# Edits to a minibinder against a Clostridium phosphoesterase

The target was a phosphoesterase from Clostridium.

Target sequence: MKVAIVSDTHGVTHVIEYIKTLLNDSDVLIHLGDNINDVKLLSEGFKGKVYSVVGNCDYERNGQVEQVIEIEGKKFLITHGHKYTVKYGLDKIYYRGLELGVDGVIFGHTHRKVALKEGNMWIINPGSPSIPKDGEASIAFMNVDSENIEVRFFSI

Starting binder sequence: MIVYVYSPRELLAANQAAYRNLRDGETVFIYYFRAGRDHAIEYVIRREGRGWIVRARKVPREDVPQ

Here is the predicted structure of the unmutated complex.
Amino acid sequence: MKVAIVSDTHGVTHVIEYIKTLLNDSDVLIHLGDNINDVKLLSEGFKGKVYSVVGNCDYERNGQVEQVIEIEGKKFLITHGHKYTVKYGLDKIYYRGLELGVDGVIFGHTHRKVALKEGNMWIINPGSPSIPKDGEASIAFMNVDSENIEVRFFSI
Amino acid sequence: MIVYVYSPRELLAANQAAYRNLRDGETVFIYYFRAGRDHAIEYVIRREGRGWIVRARKVPREDVPQ
Repeated sequence: MKVAIVSDTHGVTHVIEYIKTLLNDSDVLIHLGDNINDVKLLSEGFKGKVYSVVGNCDYERNGQVEQVIEIEGKKFLITHGHKYTVKYGLDKIYYRGLELGVDGVIFGHTHRKVALKEGNMWIINPGSPSIPKDGEASIAFMNVDSENIEVRFFSI
Repeated sequence: MIVYVYSPRELLAANQAAYRNLRDGETVFIYYFRAGRDHAIEYVIRREGRGWIVRARKVPREDVPQ
């Protein structure tokens, strides 16, 4: 199952329109907030499952702050990450993932790409396609099957 | 290129440095050692065109390149 992971789009319409052209073979779309309002345009015509959470620049009543989702029997915590102070380190989000028994945590907020595996848990951030803070604008794709997770970044 | 890291902070820094520095077709191998473990985690990050592929697996300490 192919998962598209997008975060921190910040209302940049021409970037969102370009990302839509990259979603054709994805089964799942995840948007991690900033801004959740971008999901409507991004998911237009998308036929798979769509998950989204609110970021720190969103009104919390417009969506969930975090979710646990299941893909191919694997569990993922998805959250923008601001609740877990991810700009200062990953300890809190990692411990939250352990408490929830997930196979991965997927977050945004920092505008920097991350793909790490600590113990048996993946830690993934797609970066920002609009306002990168690590040099290159990006989104992520994740391939999930019953045995394996593979992460790819795509430069925007 | 081979990088050895010994903390989550070093691992994160090495991961992010790979996205900044790798050119098309280049690969970095990152070996992450945790205290009290008899294995390392091998990360392989390869730049491919406009993107990167990231893999991770456990390897016995004796299998880590010197």

All structures and binding effects described here were predicted by computation, and none was measured.

## Step 1: R34Y

Binder Arg34 sat in a loop and formed a salt bridge with target Glu118. Changing it to tyrosine left predicted affinity about the same, so the starting design remained the current lead. Tyr34 hydrogen-bonded to the backbone of target Gly119 instead, apparently an even trade.

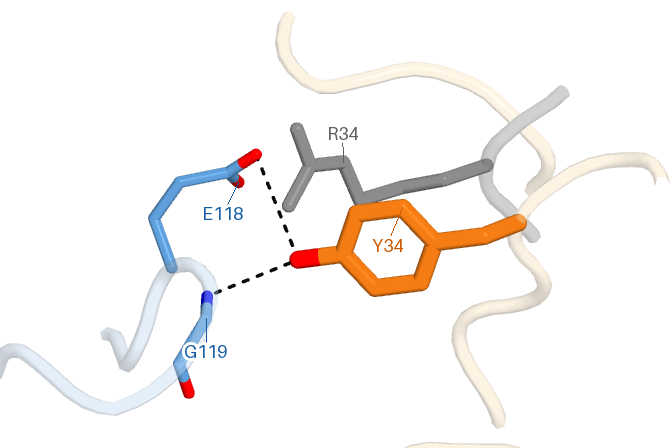
R34Y beside target Glu118 and Gly119, with the old side chain gray, the new one orange and target residues blue. Only one of the repeated predictions is pictured each time, with dashes for its possible hydrogen bonds; the text goes by what most predictions agree on, which may be fewer bonds.

## Step 2: R50P

From another binder loop, Arg50 lay against target Phe154 and hydrogen-bonded to target Tyr18 and the Ser155 backbone. The predicted effect of proline was neutral, and the edit was dropped. Pro50 kept the Phe154 contact and the backbone pairing with Ser155, suggesting that the arginine's other hydrogen bonds added little.

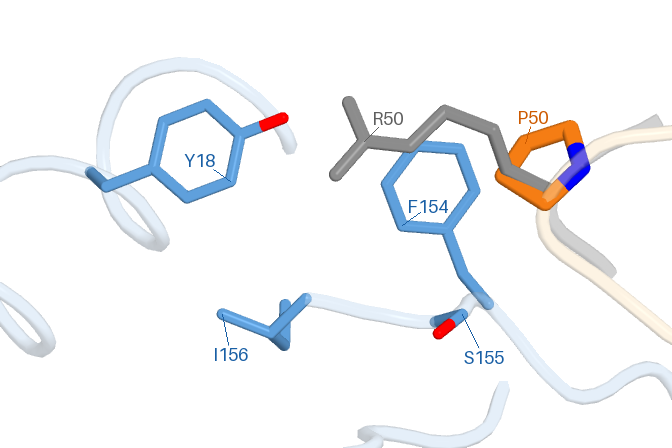
R50P with target Tyr18, Phe154 and Ser155.

## Step 3: R47Y

Arg47, on the binder's third strand, made a salt bridge with target Glu136. Tyrosine was computed to make no real difference and was not kept. It only grazed target Glu136 and Ser155, so the salt bridge looked dispensable.

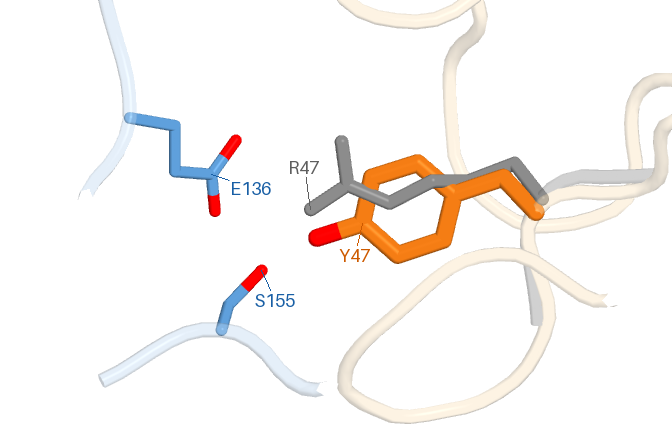
R47Y with target Glu136 and Ser155.

## Step 4: I53H

On the binder's fourth strand, Ile53 rested against target Arg152. With histidine there, predicted affinity held level, and isoleucine stayed. His53 made the same contact, which evidently did not require an aliphatic side chain.

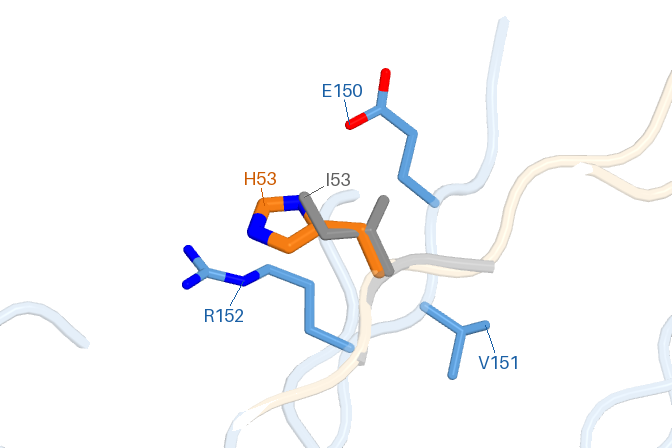
I53H with target Glu150, Val151 and Arg152.

## Step 5: N15I

Asn15, in the binder's first helix, touched target Leu116 and hydrogen-bonded to the backbone of target Ala115. The predicted effect of isoleucine was strongly negative, and the edit was rejected. The binder could no longer be placed reliably. A branched, nonpolar side chain may have crowded the target backbone while offering it no polar partner.

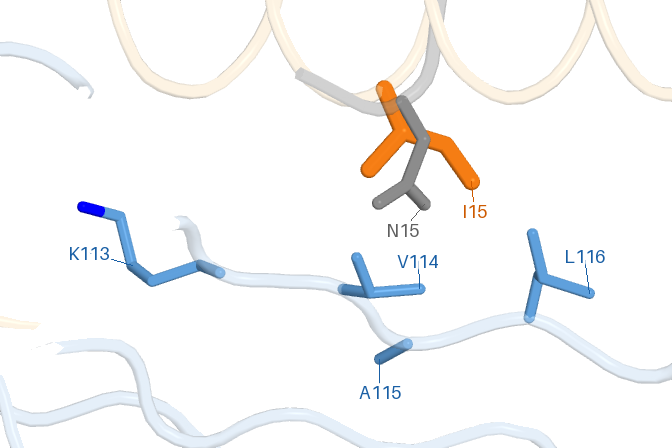
N15I with target Lys113 through Leu116.

## Step 6: E48Q

Glu48, on the binder's third strand, only brushed target Arg152. Removing its charge with glutamine was computed to be neutral, leaving the current lead in place. Gln48 made no persistent target contact, as would fit a peripheral position.

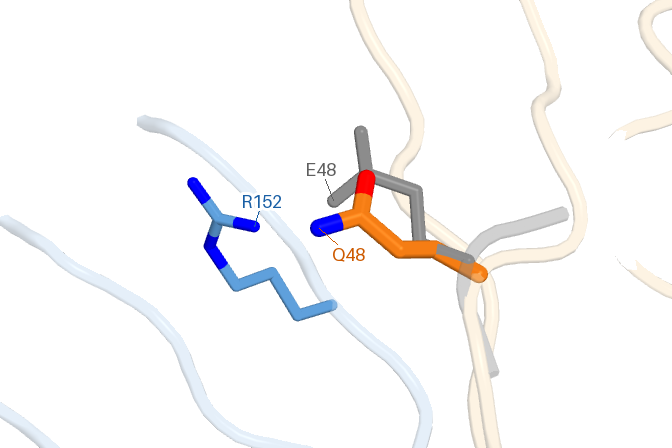
E48Q with target Arg152.

## Step 7: Y43R

Binder Tyr43, also on the third strand, lay across target Leu116 and Lys117 and hydrogen-bonded to the Lys117 backbone. Predicted affinity was far lower with arginine, which was discarded. No dependable bound arrangement emerged. A flexible, charged side chain was probably a poor substitute for a ring covering nonpolar surface.

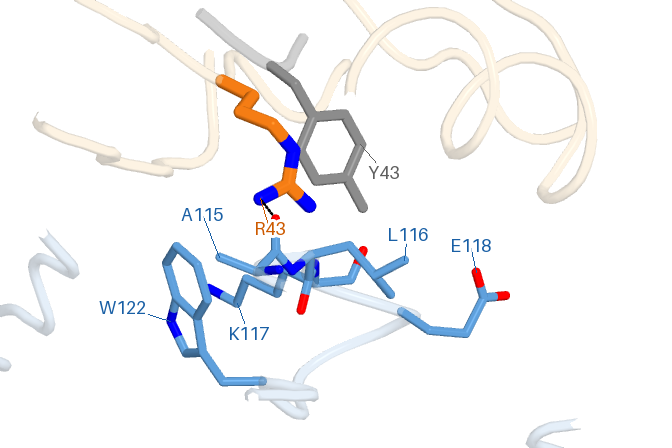
Y43R with target Ala115 through Glu118 and Trp122.

## Step 8: W52I

Trp52, on the binder's fourth strand, paired its backbone with target Phe153 and spread its ring over target Lys113, Glu136, Phe153 and Ser155. Isoleucine was computed to be strongly favorable, and this variant became the current lead.

Ile52 kept only the backbone pairing and packing with Phe153. Elsewhere, binder Tyr19 gained a hydrogen bond to the target Ala115 backbone as binder Asn15 lost its own, and binder Arg50 settled against target Ser155. A compact, beta-branched residue suits a strand, and it may have let the whole binder seat better.

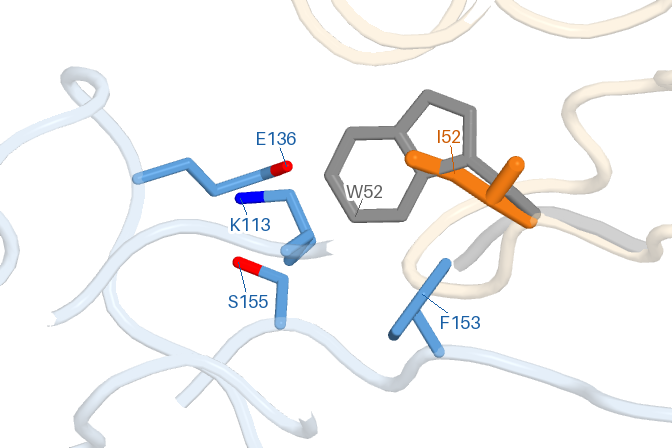
W52I with target Lys113, Glu136, Phe153 and Ser155.

## Step 9: I52D

Aspartate then replaced binder Ile52, which both paired with and leaned on target Phe153. The predicted effect was large and negative, so isoleucine stayed. The modelled complex was too uncertain to read contacts from. Aspartate is a poor strand former, and it likely put a negative charge against the aromatic ring and near target Glu136.

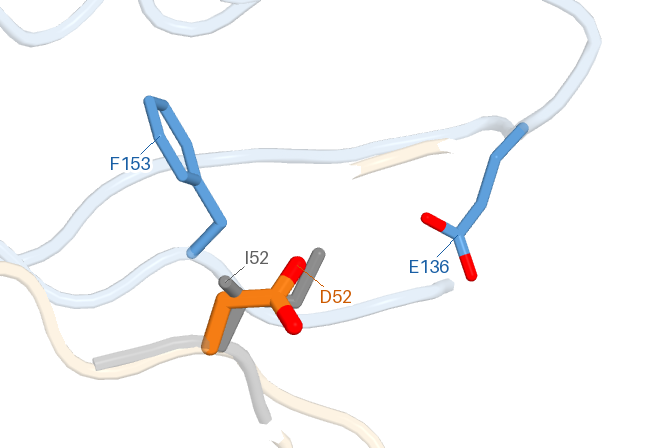
I52D with target Glu136 and Phe153.

## Step 10: R55M

In the current lead, Arg55 on the fourth strand lay along target Glu150 and formed a salt bridge with it. Methionine gave lower predicted affinity and was set aside. Met55 scarcely reached Glu150, and binder Ile53 lost its contact with that residue too. A long side chain without the positive charge was apparently not enough.

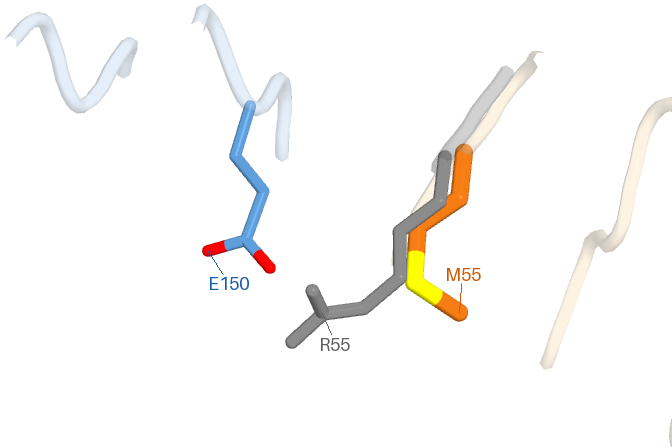
R55M with target Glu150.

## Step 11: Y43F

Binder Tyr43 now touched target Leu116 and still hydrogen-bonded to the target Lys117 backbone. Removing its hydroxyl had a positive predicted effect, and W52I/Y43F became the current lead. Phe43 gave up the hydrogen bond but packed against both Leu116 and Lys117. Taken with the arginine result, this suggested that the nonpolar ring mattered most, and that the hydroxyl's bond may not have repaid the cost of shedding water.

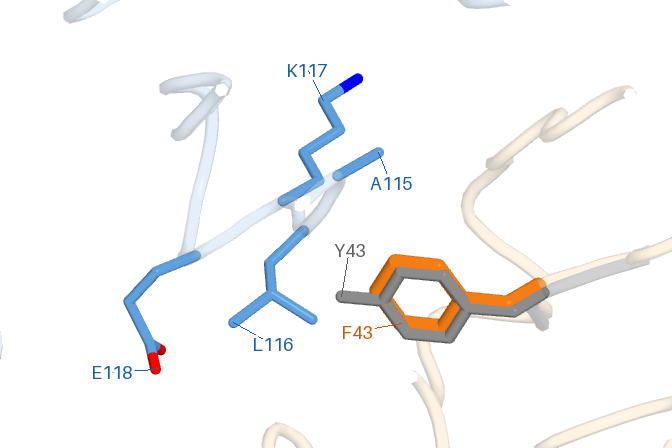
Y43F with target Ala115 through Glu118.

## Step 12: Y32R

Tyr32, on the binder's second strand, touched target Glu118 and hydrogen-bonded to it. Arginine hardly moved predicted affinity and was not adopted. Arg32 formed a salt bridge with the same glutamate, while binder Val54 lost contact with target Phe153. Either way of engaging the carboxylate seemed acceptable.

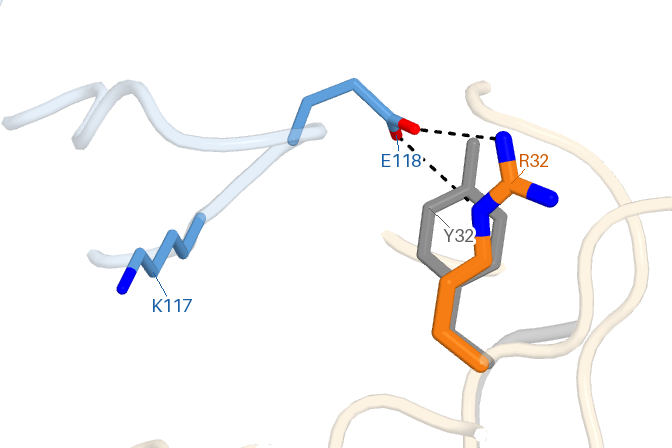
Y32R with target Lys117 and Glu118.

## Step 13: L12F

From the binder's first helix, Leu12 reached a hydrophobic patch formed by target Leu90, Val114 and Leu116. Phenylalanine was computed to be neither favorable nor unfavorable, and leucine stayed. Phe12 contacted only Leu90, its larger surface perhaps making up for the lost partners.

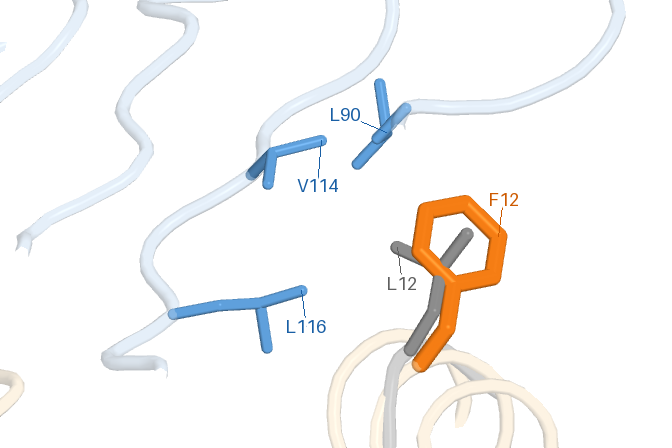
L12F with target Leu90, Val114 and Leu116.

## Step 14: I52V

This edit trimmed a carbon from binder Ile52, which sat against target Phe153. The predicted effect was negligible, and the current lead stood. Val52 preserved both the packing and the backbone pairing, supporting the idea that a small, beta-branched hydrophobic residue was sufficient.

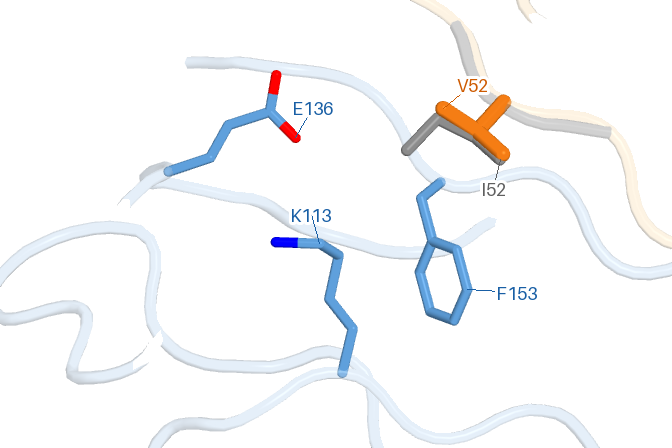
I52V with target Lys113, Glu136 and Phe153.

## Step 15: R55P

Binder Arg55, still salt-bridged to target Glu150, was changed to proline. The edit was computed to be unfavorable and was dropped. Pro55 had no lasting target contact, binder Ile53 came away from target Glu150 and Arg152, and binder Val54 from target Trp122. As with methionine, the lost charge probably mattered, and proline may also have distorted the strand.

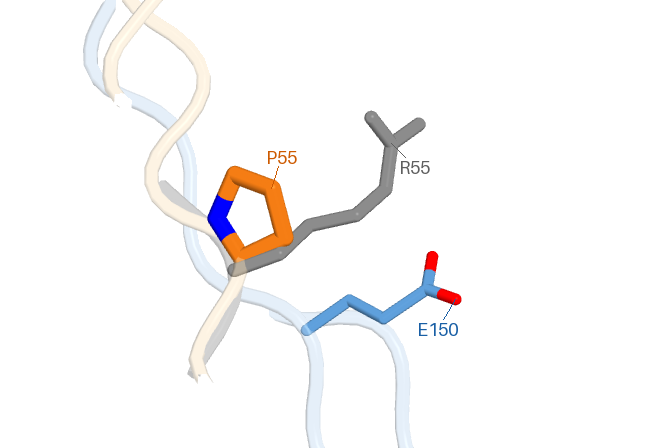
R55P with target Glu150.

## Step 16: L12I

Binder Leu12, spanning target Leu90, Val114 and Leu116, was exchanged for its isomer. Predicted affinity was essentially unchanged, so leucine was retained. Ile12 touched only Leu116. Like phenylalanine, it suggested that partial coverage of this patch would do.

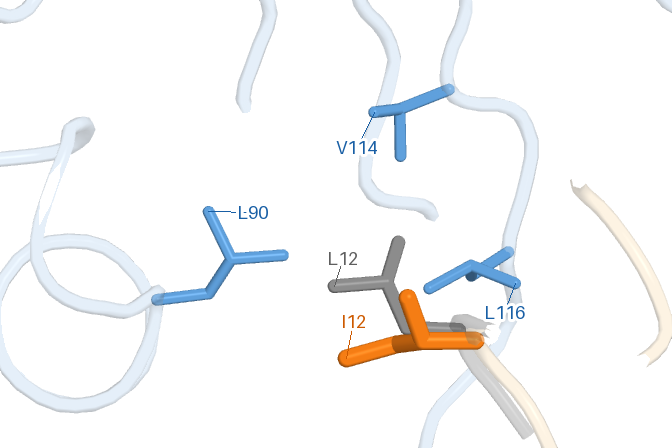
L12I with target Leu90, Val114 and Leu116.

## Step 17: I52Y

Tyrosine took the place of binder Ile52 against target Phe153. Predicted affinity was lower, and the edit was rejected. Tyr52 kept the Phe153 contacts and added a hydrogen bond to target Glu136. In the binder helix, however, Gln16 and Tyr19 lost their bonds to the backbones of target Lys113 and Ala115, respectively, while binder Asn15 regained its bond to Ala115. This echoed the tryptophan arrangement, suggesting that a bulky ring here altered how the helix met the target.

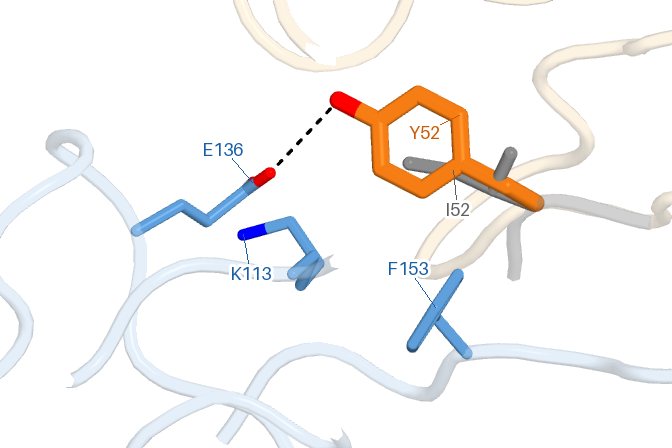
I52Y with target Lys113, Glu136 and Phe153.

## The final design: W52I/Y43F

The best design carried W52I/Y43F. Its predicted affinity was far higher than that of the start, and its interface was modelled with confidence.

Final binder sequence: MIVYVYSPRELLAANQAAYRNLRDGETVFIYYFRAGRDHAIEFVIRREGRGIIVRARKVPREDVPQ

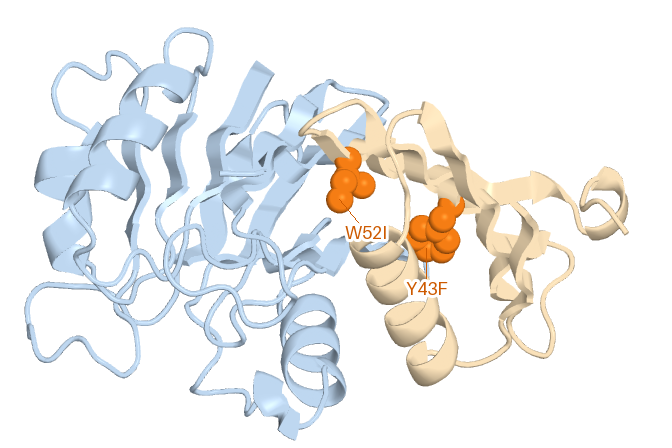
The whole final complex, with the target pale blue, the binder pale orange and the W52I/Y43F side chains as orange spheres.

## What this target wants from a binder

The predictions favored a binder strand whose backbone paired, through positions 52 and 54, with target Phe153 and Val151. Position 52 did best with isoleucine or valine, and position 55 with arginine facing target Glu150. At binder position 43, phenylalanine was preferred for covering target Leu116 and Lys117.

In the binder helix, the predictions favored keeping Asn15, while Gln16 and Tyr19, which were never varied, hydrogen-bonded to the target backbone. Position 12 accepted each hydrophobic residue tried, and binder positions 32, 34, 47, 48, 50 and 53 each tolerated their one edit without gain.

On these predictions, the things to avoid in the binder were a large aromatic or aspartate at 52, arginine at 43, isoleucine at 15 and loss of the positive charge at 55.